Biochemist: This site is mostly β-strand, with hydrophobic side chains lying among charged ones and backbone groups that need hydrogen bonds. How does a helical minibinder cover it without stranding polar atoms? The target is an FHA domain-containing protein from an Acidobacteriota bacterium.

Target sequence: MIIECTNCHARYQYDEDRFERKPSKKIKCAKCATIFEIHNPAFAAAKESEPKSGDSTFHKRDQAKKAQATAEANPALEEKSTGKVAGPQMPQGKRLSLAVINGPDAGSVYRIEKPRVTIGRTGADLALSDSEVSRNHAAVEIRDMTYVVEDLKSTNGTLIEGEKISGQTEIQNHSEFTIGGTTLMLIVTEDV

Starting binder: QNERDRRIFYRLLRFFLRMIEKNRRKGKDKGKKGKLSEKFIENMIEILIEILRMLERMIRRSQ

Structural biologist: The structures and binding outcomes here are all computer predictions, not measurements. The binder has 63 residues, so every higher number belongs to the target. Each variant is made from, and compared with, the best design so far, the incumbent.

Biochemist: How's binding affected by Arg4Gly with Asn43Lys?

Structural biologist: Negatively, in the prediction. Position 4, in the first helix, makes no lasting contact either way. In the second helix, Lys43 still touches the target's Val109 and adds a hydrogen bond to its backbone. The contacts don't explain the loss, though glycine may loosen the first helix.

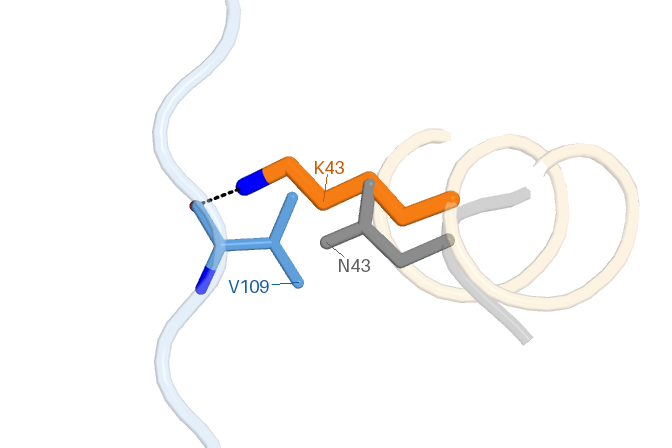
Asn43Lys beside target Val109, with the old side chain gray, the new one orange and target residues blue. Dashes in these pictures mark polar contacts in a single prediction; the text counts only contacts that most of the models share.

Biochemist: Tell me whether the Arg11Lys, Glu50Ile variant gains or loses affinity.

Structural biologist: It loses predicted affinity. Lys11 keeps the salt bridge to the target's Glu176, but not arginine's packing. Ile50 meets Ile187 but cannot make glutamate's hydrogen bonds to Asn173 and His174, a plausible cost. The binder also shifts, and its Lys22 leaves Gly107 and Ser108.

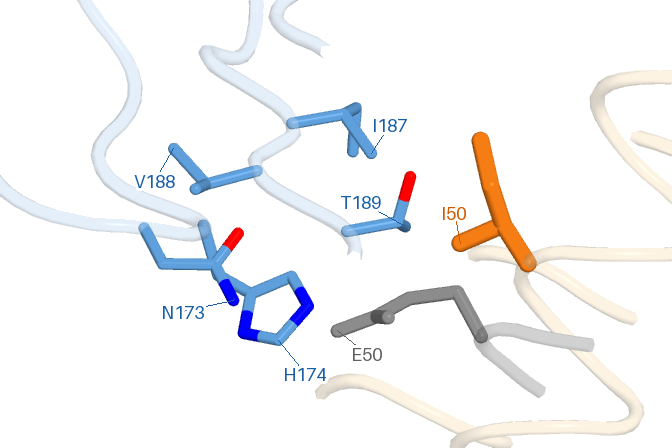
Glu50Ile with target Asn173, His174 and Ile187.

Biochemist: How do Arg11Glu and Glu46Arg alter the way the binder recognises the target?

Structural biologist: Modelled recognition is essentially unchanged, so the incumbent stays. Glu11 now faces the target's Glu176 with a like charge. Arg46 gives up a hydrogen bond to Ser97 and sits against positive Arg95, but gains a salt bridge to Asp191 and a bond to Glu190's backbone. Gains and losses may cancel.

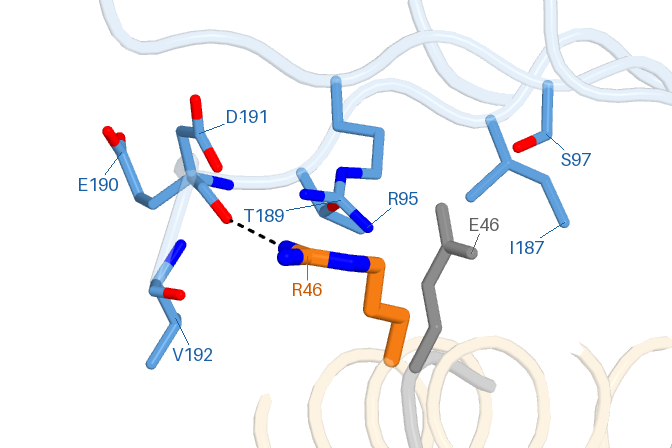
Glu46Arg with target Arg95, Ser97, Glu190 and Asp191.

Biochemist: How would you characterise the impact of Arg4Phe, Leu12Met and Glu50Lys on the bound state?

Structural biologist: It is predicted to be greatly destabilised, with no reliable placement from which to read new contacts. In the incumbent, Leu12 rests on the target's Met185, and Glu50 bonds to Asn173 and His174. Reversing that glutamate's charge is a reasonable suspect, but three replacements come together.

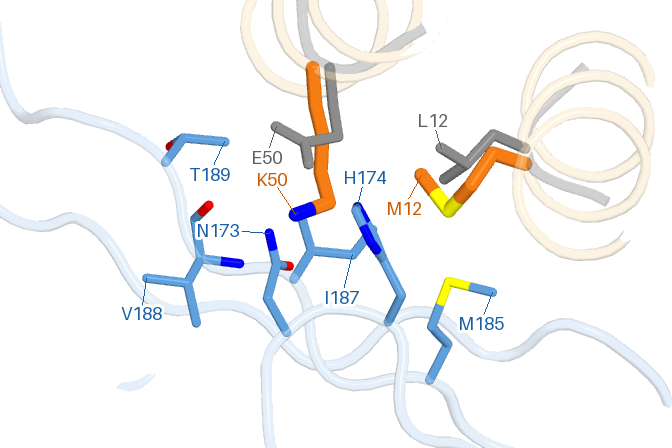
Glu50Lys and Leu12Met laid onto the incumbent's pose, near target Asn173, His174 and Met185.

Biochemist: If the binder carried Ile8Leu, Phe15Ile and Lys22Leu, would its binding get stronger?

Structural biologist: No, it is expected to weaken. Phe15 spreads over the target's Ala99, Val100, Ile101, Gly107 and Val109, whereas isoleucine reaches only Ala99 and Ile101. A flat ring probably covers this patch better. Leu22 loses the hydrogen bond to Ser108, and although Leu8 keeps His174 and adds Met185, the binder's Leu12 loses that methionine.

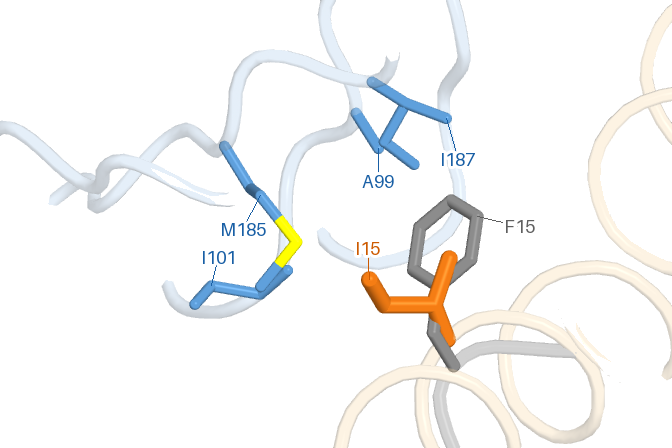
Phe15Ile near target Ala99 and Ile101, with the old binder laid onto the new pose.

Biochemist: Categorise Phe15Gln with Lys22Ser: affinity-enhancing, affinity-reducing or affinity-neutral.

Structural biologist: Affinity-reducing, as computed. Gln15 bonds to the target's backbone at Val100 and Ser108 but no longer touches Val109, and the short Ser22 makes no stable contact. The new hydrogen bonds apparently don't repay the combined loss of ring and lysine.

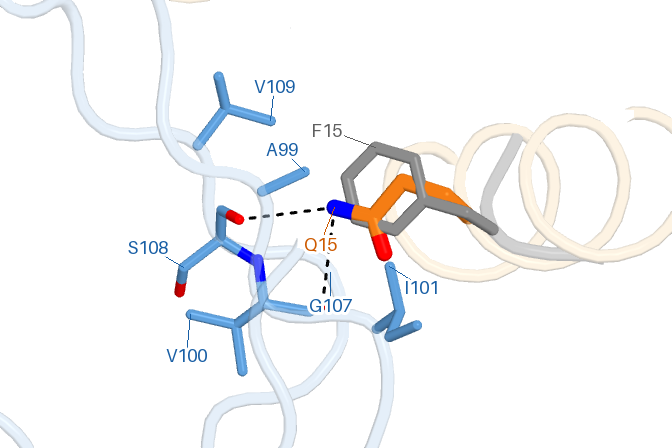
Phe15Gln with target Val100, Ile101, Ser108 and Val109.

Biochemist: How's binding affected by Glu46Arg with Glu50Gln?

Structural biologist: It isn't, really, in the prediction. Arg46 again pairs with the target's Asp191 while crowding Arg95. Gln50 keeps a hydrogen bond to His174 but loses Asn173, and the binder's Lys22 loses its bond to Ser108. At position 50, hydrogen bonding may matter more than charge.

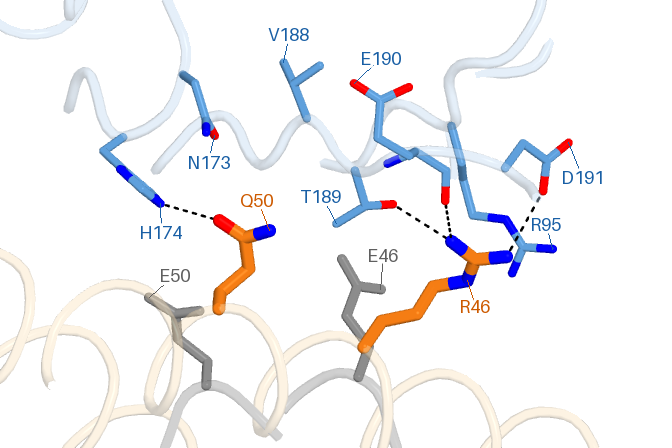
Glu50Gln and Glu46Arg with target Arg95, His174 and Asp191.

Biochemist: Does the Arg4His, Met19Thr variant gain or lose affinity?

Structural biologist: Neither; predicted affinity is about the same. His4 stays off the interface. Thr19 keeps methionine's contact with the target's Gly107 but loses Val109, while the binder's Lys22 moves its hydrogen bond from Ser108 to Ala106's backbone. Methionine's reach seems dispensable.

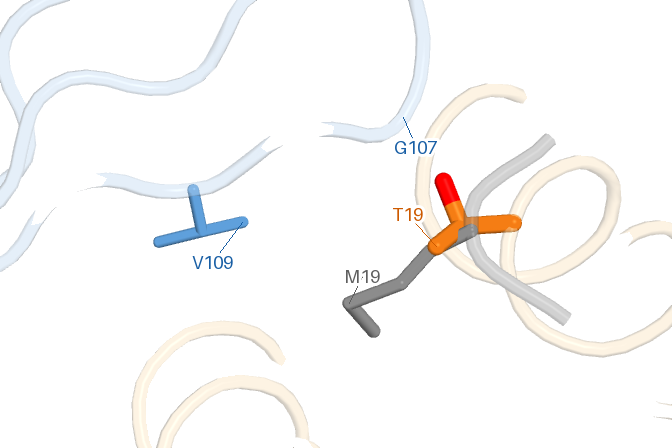
Met19Thr with target Gly107 and Val109.

Biochemist: How do Arg11Gln, Glu50Ile and Met54Trp alter recognition?

Structural biologist: Modelled recognition worsens sharply, and no dependable bound arrangement emerges. Glutamine cannot form Arg11's salt bridge to the target's Glu176, isoleucine cannot supply Glu50's hydrogen bonds, and tryptophan adds bulk where Met54 meets His174. Disturbing these neighbouring contacts together may be too much.

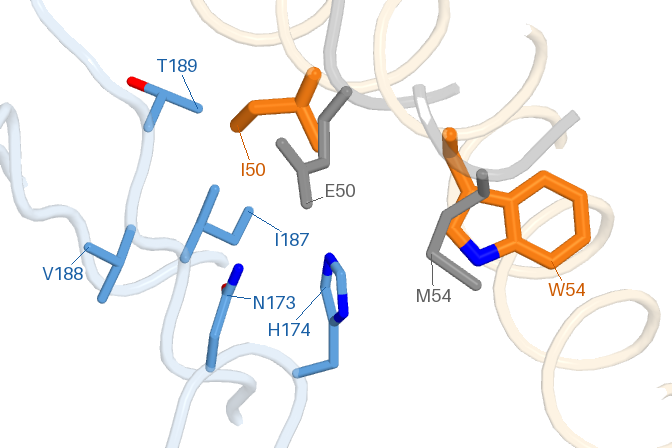
Glu50Ile and Met54Trp with target Asn173, His174 and Thr189.

Biochemist: What is the impact of Leu12Val and Lys35Tyr on the bound state?

Structural biologist: It is predicted to be stabilised, and this variant becomes the incumbent. The smaller Val12 sits on the target's Met185 as leucine does, and position 35, in a loop, has no persistent contact before or after. The binder's Glu50 stops packing against His174. None of that explains the gain or singles out either replacement.

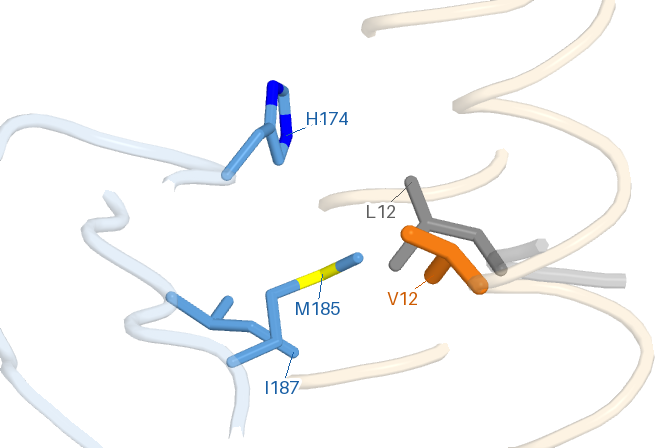
Leu12Val with target His174, Met185 and Ile187.

Biochemist: If this incumbent carried Ile8Arg and Lys22Met, would binding get stronger?

Structural biologist: No, it is expected to weaken greatly. Arg8 still lies against the target's His174, and Met22 keeps Gly107 but loses the hydrogen bond to Ser108. That bond also disappears in neutral variants, so I suspect the charge replacing hydrophobic Ile8, though the contacts don't account for so large a drop.

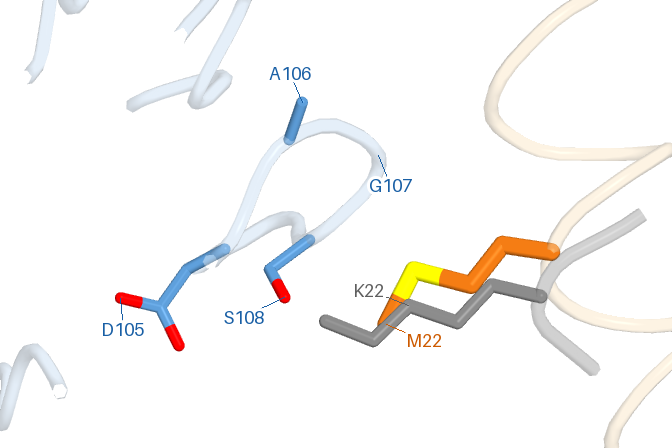
Lys22Met with target Asp105, Gly107 and Ser108.

Biochemist: Categorise Lys22Arg, Gly27Gln and Lys39Arg together: enhancing, reducing or neutral.

Structural biologist: Affinity-enhancing, as computed, and all three are carried forward. Arg22 trades the hydrogen bond to the target's Ser108 for packing there and a salt bridge to Asp105. Arg39 pairs with Glu113, where lysine has no regular partner. Position 27 stays off the target, though glutamine may steady the first helix better than glycine. Any of them could contribute.

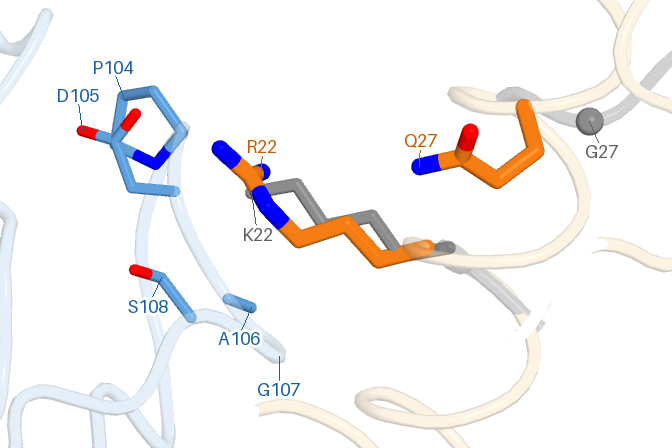
Lys22Arg and Gly27Gln with target Asp105, Gly107 and Ser108.

Biochemist: How's binding affected by Phe15Gln, Arg18Gln and Met54Leu?

Structural biologist: Very negatively; the prediction finds no trustworthy docking. The incumbent has Phe15 across the target's Ala99 patch, Arg18 bonded to Ile101's backbone, and Met54 against His174. The earlier Phe15Gln variant still docks, so the accompanying replacements may compound the loss of the ring.

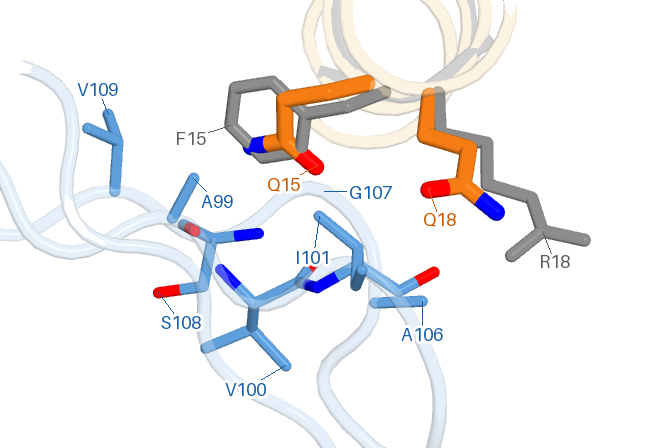
Phe15Gln and Arg18Gln laid onto the incumbent's pose, near target Ala99, Ile101 and Gly107.

Biochemist: Tell me whether the Asn43Asp, Glu46Met variant gains or loses affinity.

Structural biologist: It gains predicted affinity and becomes the incumbent. Asp43 keeps the target's Val109 and adds a salt bridge to Arg111. Met46 keeps Arg95 and Thr189 and also lies against Ser97, while the binder's Arg39 leaves Glu113 for Arg111. That target arginine could explain why aspartate at 43 accompanies a gain and lysine a loss, but neither is tested alone.

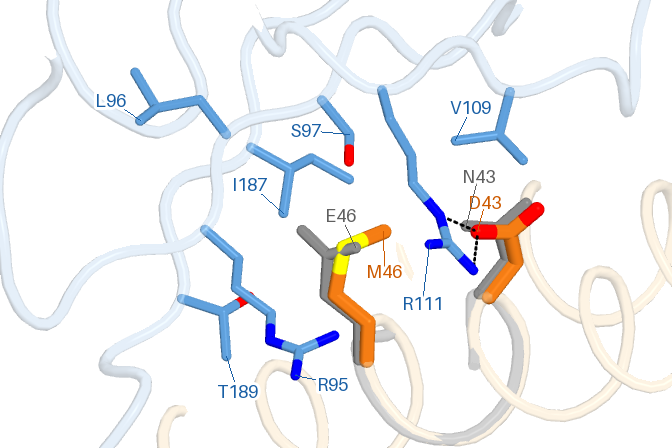
Glu46Met and Asn43Asp with target Arg95, Ser97, Val109 and Arg111.

Biochemist: How do Arg18Met and Ile49Asn alter recognition?

Structural biologist: Modelled recognition is about the same, so neither is kept. Met18 swaps a backbone hydrogen bond for packing on the same target residue, Ile101, perhaps an even exchange. Position 49 merely grazes the target, at Thr189 before and Val192 after.

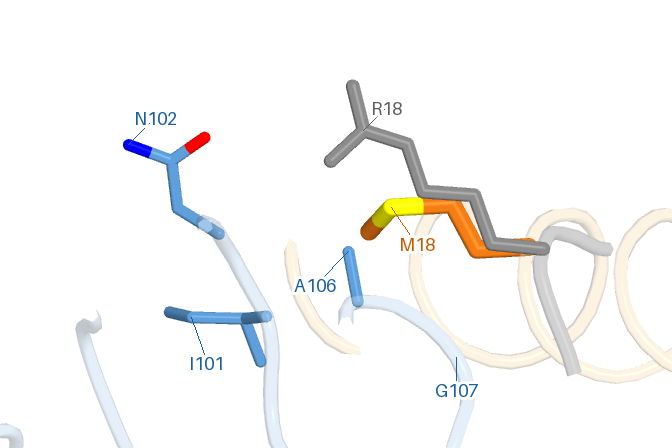
Arg18Met with target Ile101, Asn102 and Ala106.

Biochemist: Which design comes out best overall?

Structural biologist: The one carrying Leu12Val, Lys22Arg, Gly27Gln, Lys35Tyr, Lys39Arg, Asn43Asp and Glu46Met. It is predicted to bind far better than the start, with a confidently modelled interface.

Final binder: QNERDRRIFYRVLRFFLRMIERNRRKQKDKGKKGYLSERFIEDMIMILIEILRMLERMIRRSQ

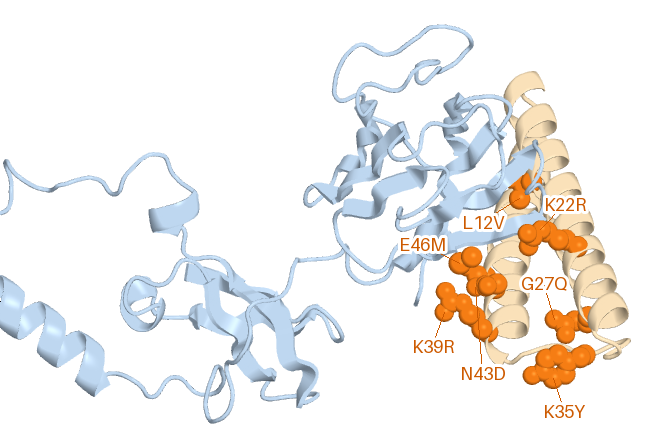
The final complex, with the target pale blue, the binder pale orange and side chains that differ from the start as orange spheres.

Biochemist: So what does this target want from a binder?

Structural biologist: Replacements always come in groups here, so individual preferences are inferences. On the binder's first helix, the predictions favour an aromatic ring at 15 over the target's Ala99, Ile101 and Gly107, with hydrophobic residues at 8 and 12 against His174 and Met185. Arginine suits 22, along Gly107 and Ser108, although its Asp105 salt bridge doesn't persist in the final complex. Arg11 pairs with Glu176 but may be replaceable.

On the second helix, they favour arginine at 39 and an acid at 43, both meeting the target's Arg111, methionine at 46 across Arg95, Ser97 and Thr189, and glutamate or glutamine at 50 to bond with His174. Binder positions 18, 19 and 49 appear more tolerant. The predictions disfavour variants that remove the ring at 15, put positive charge at 8 or 43, or place isoleucine or lysine at 50.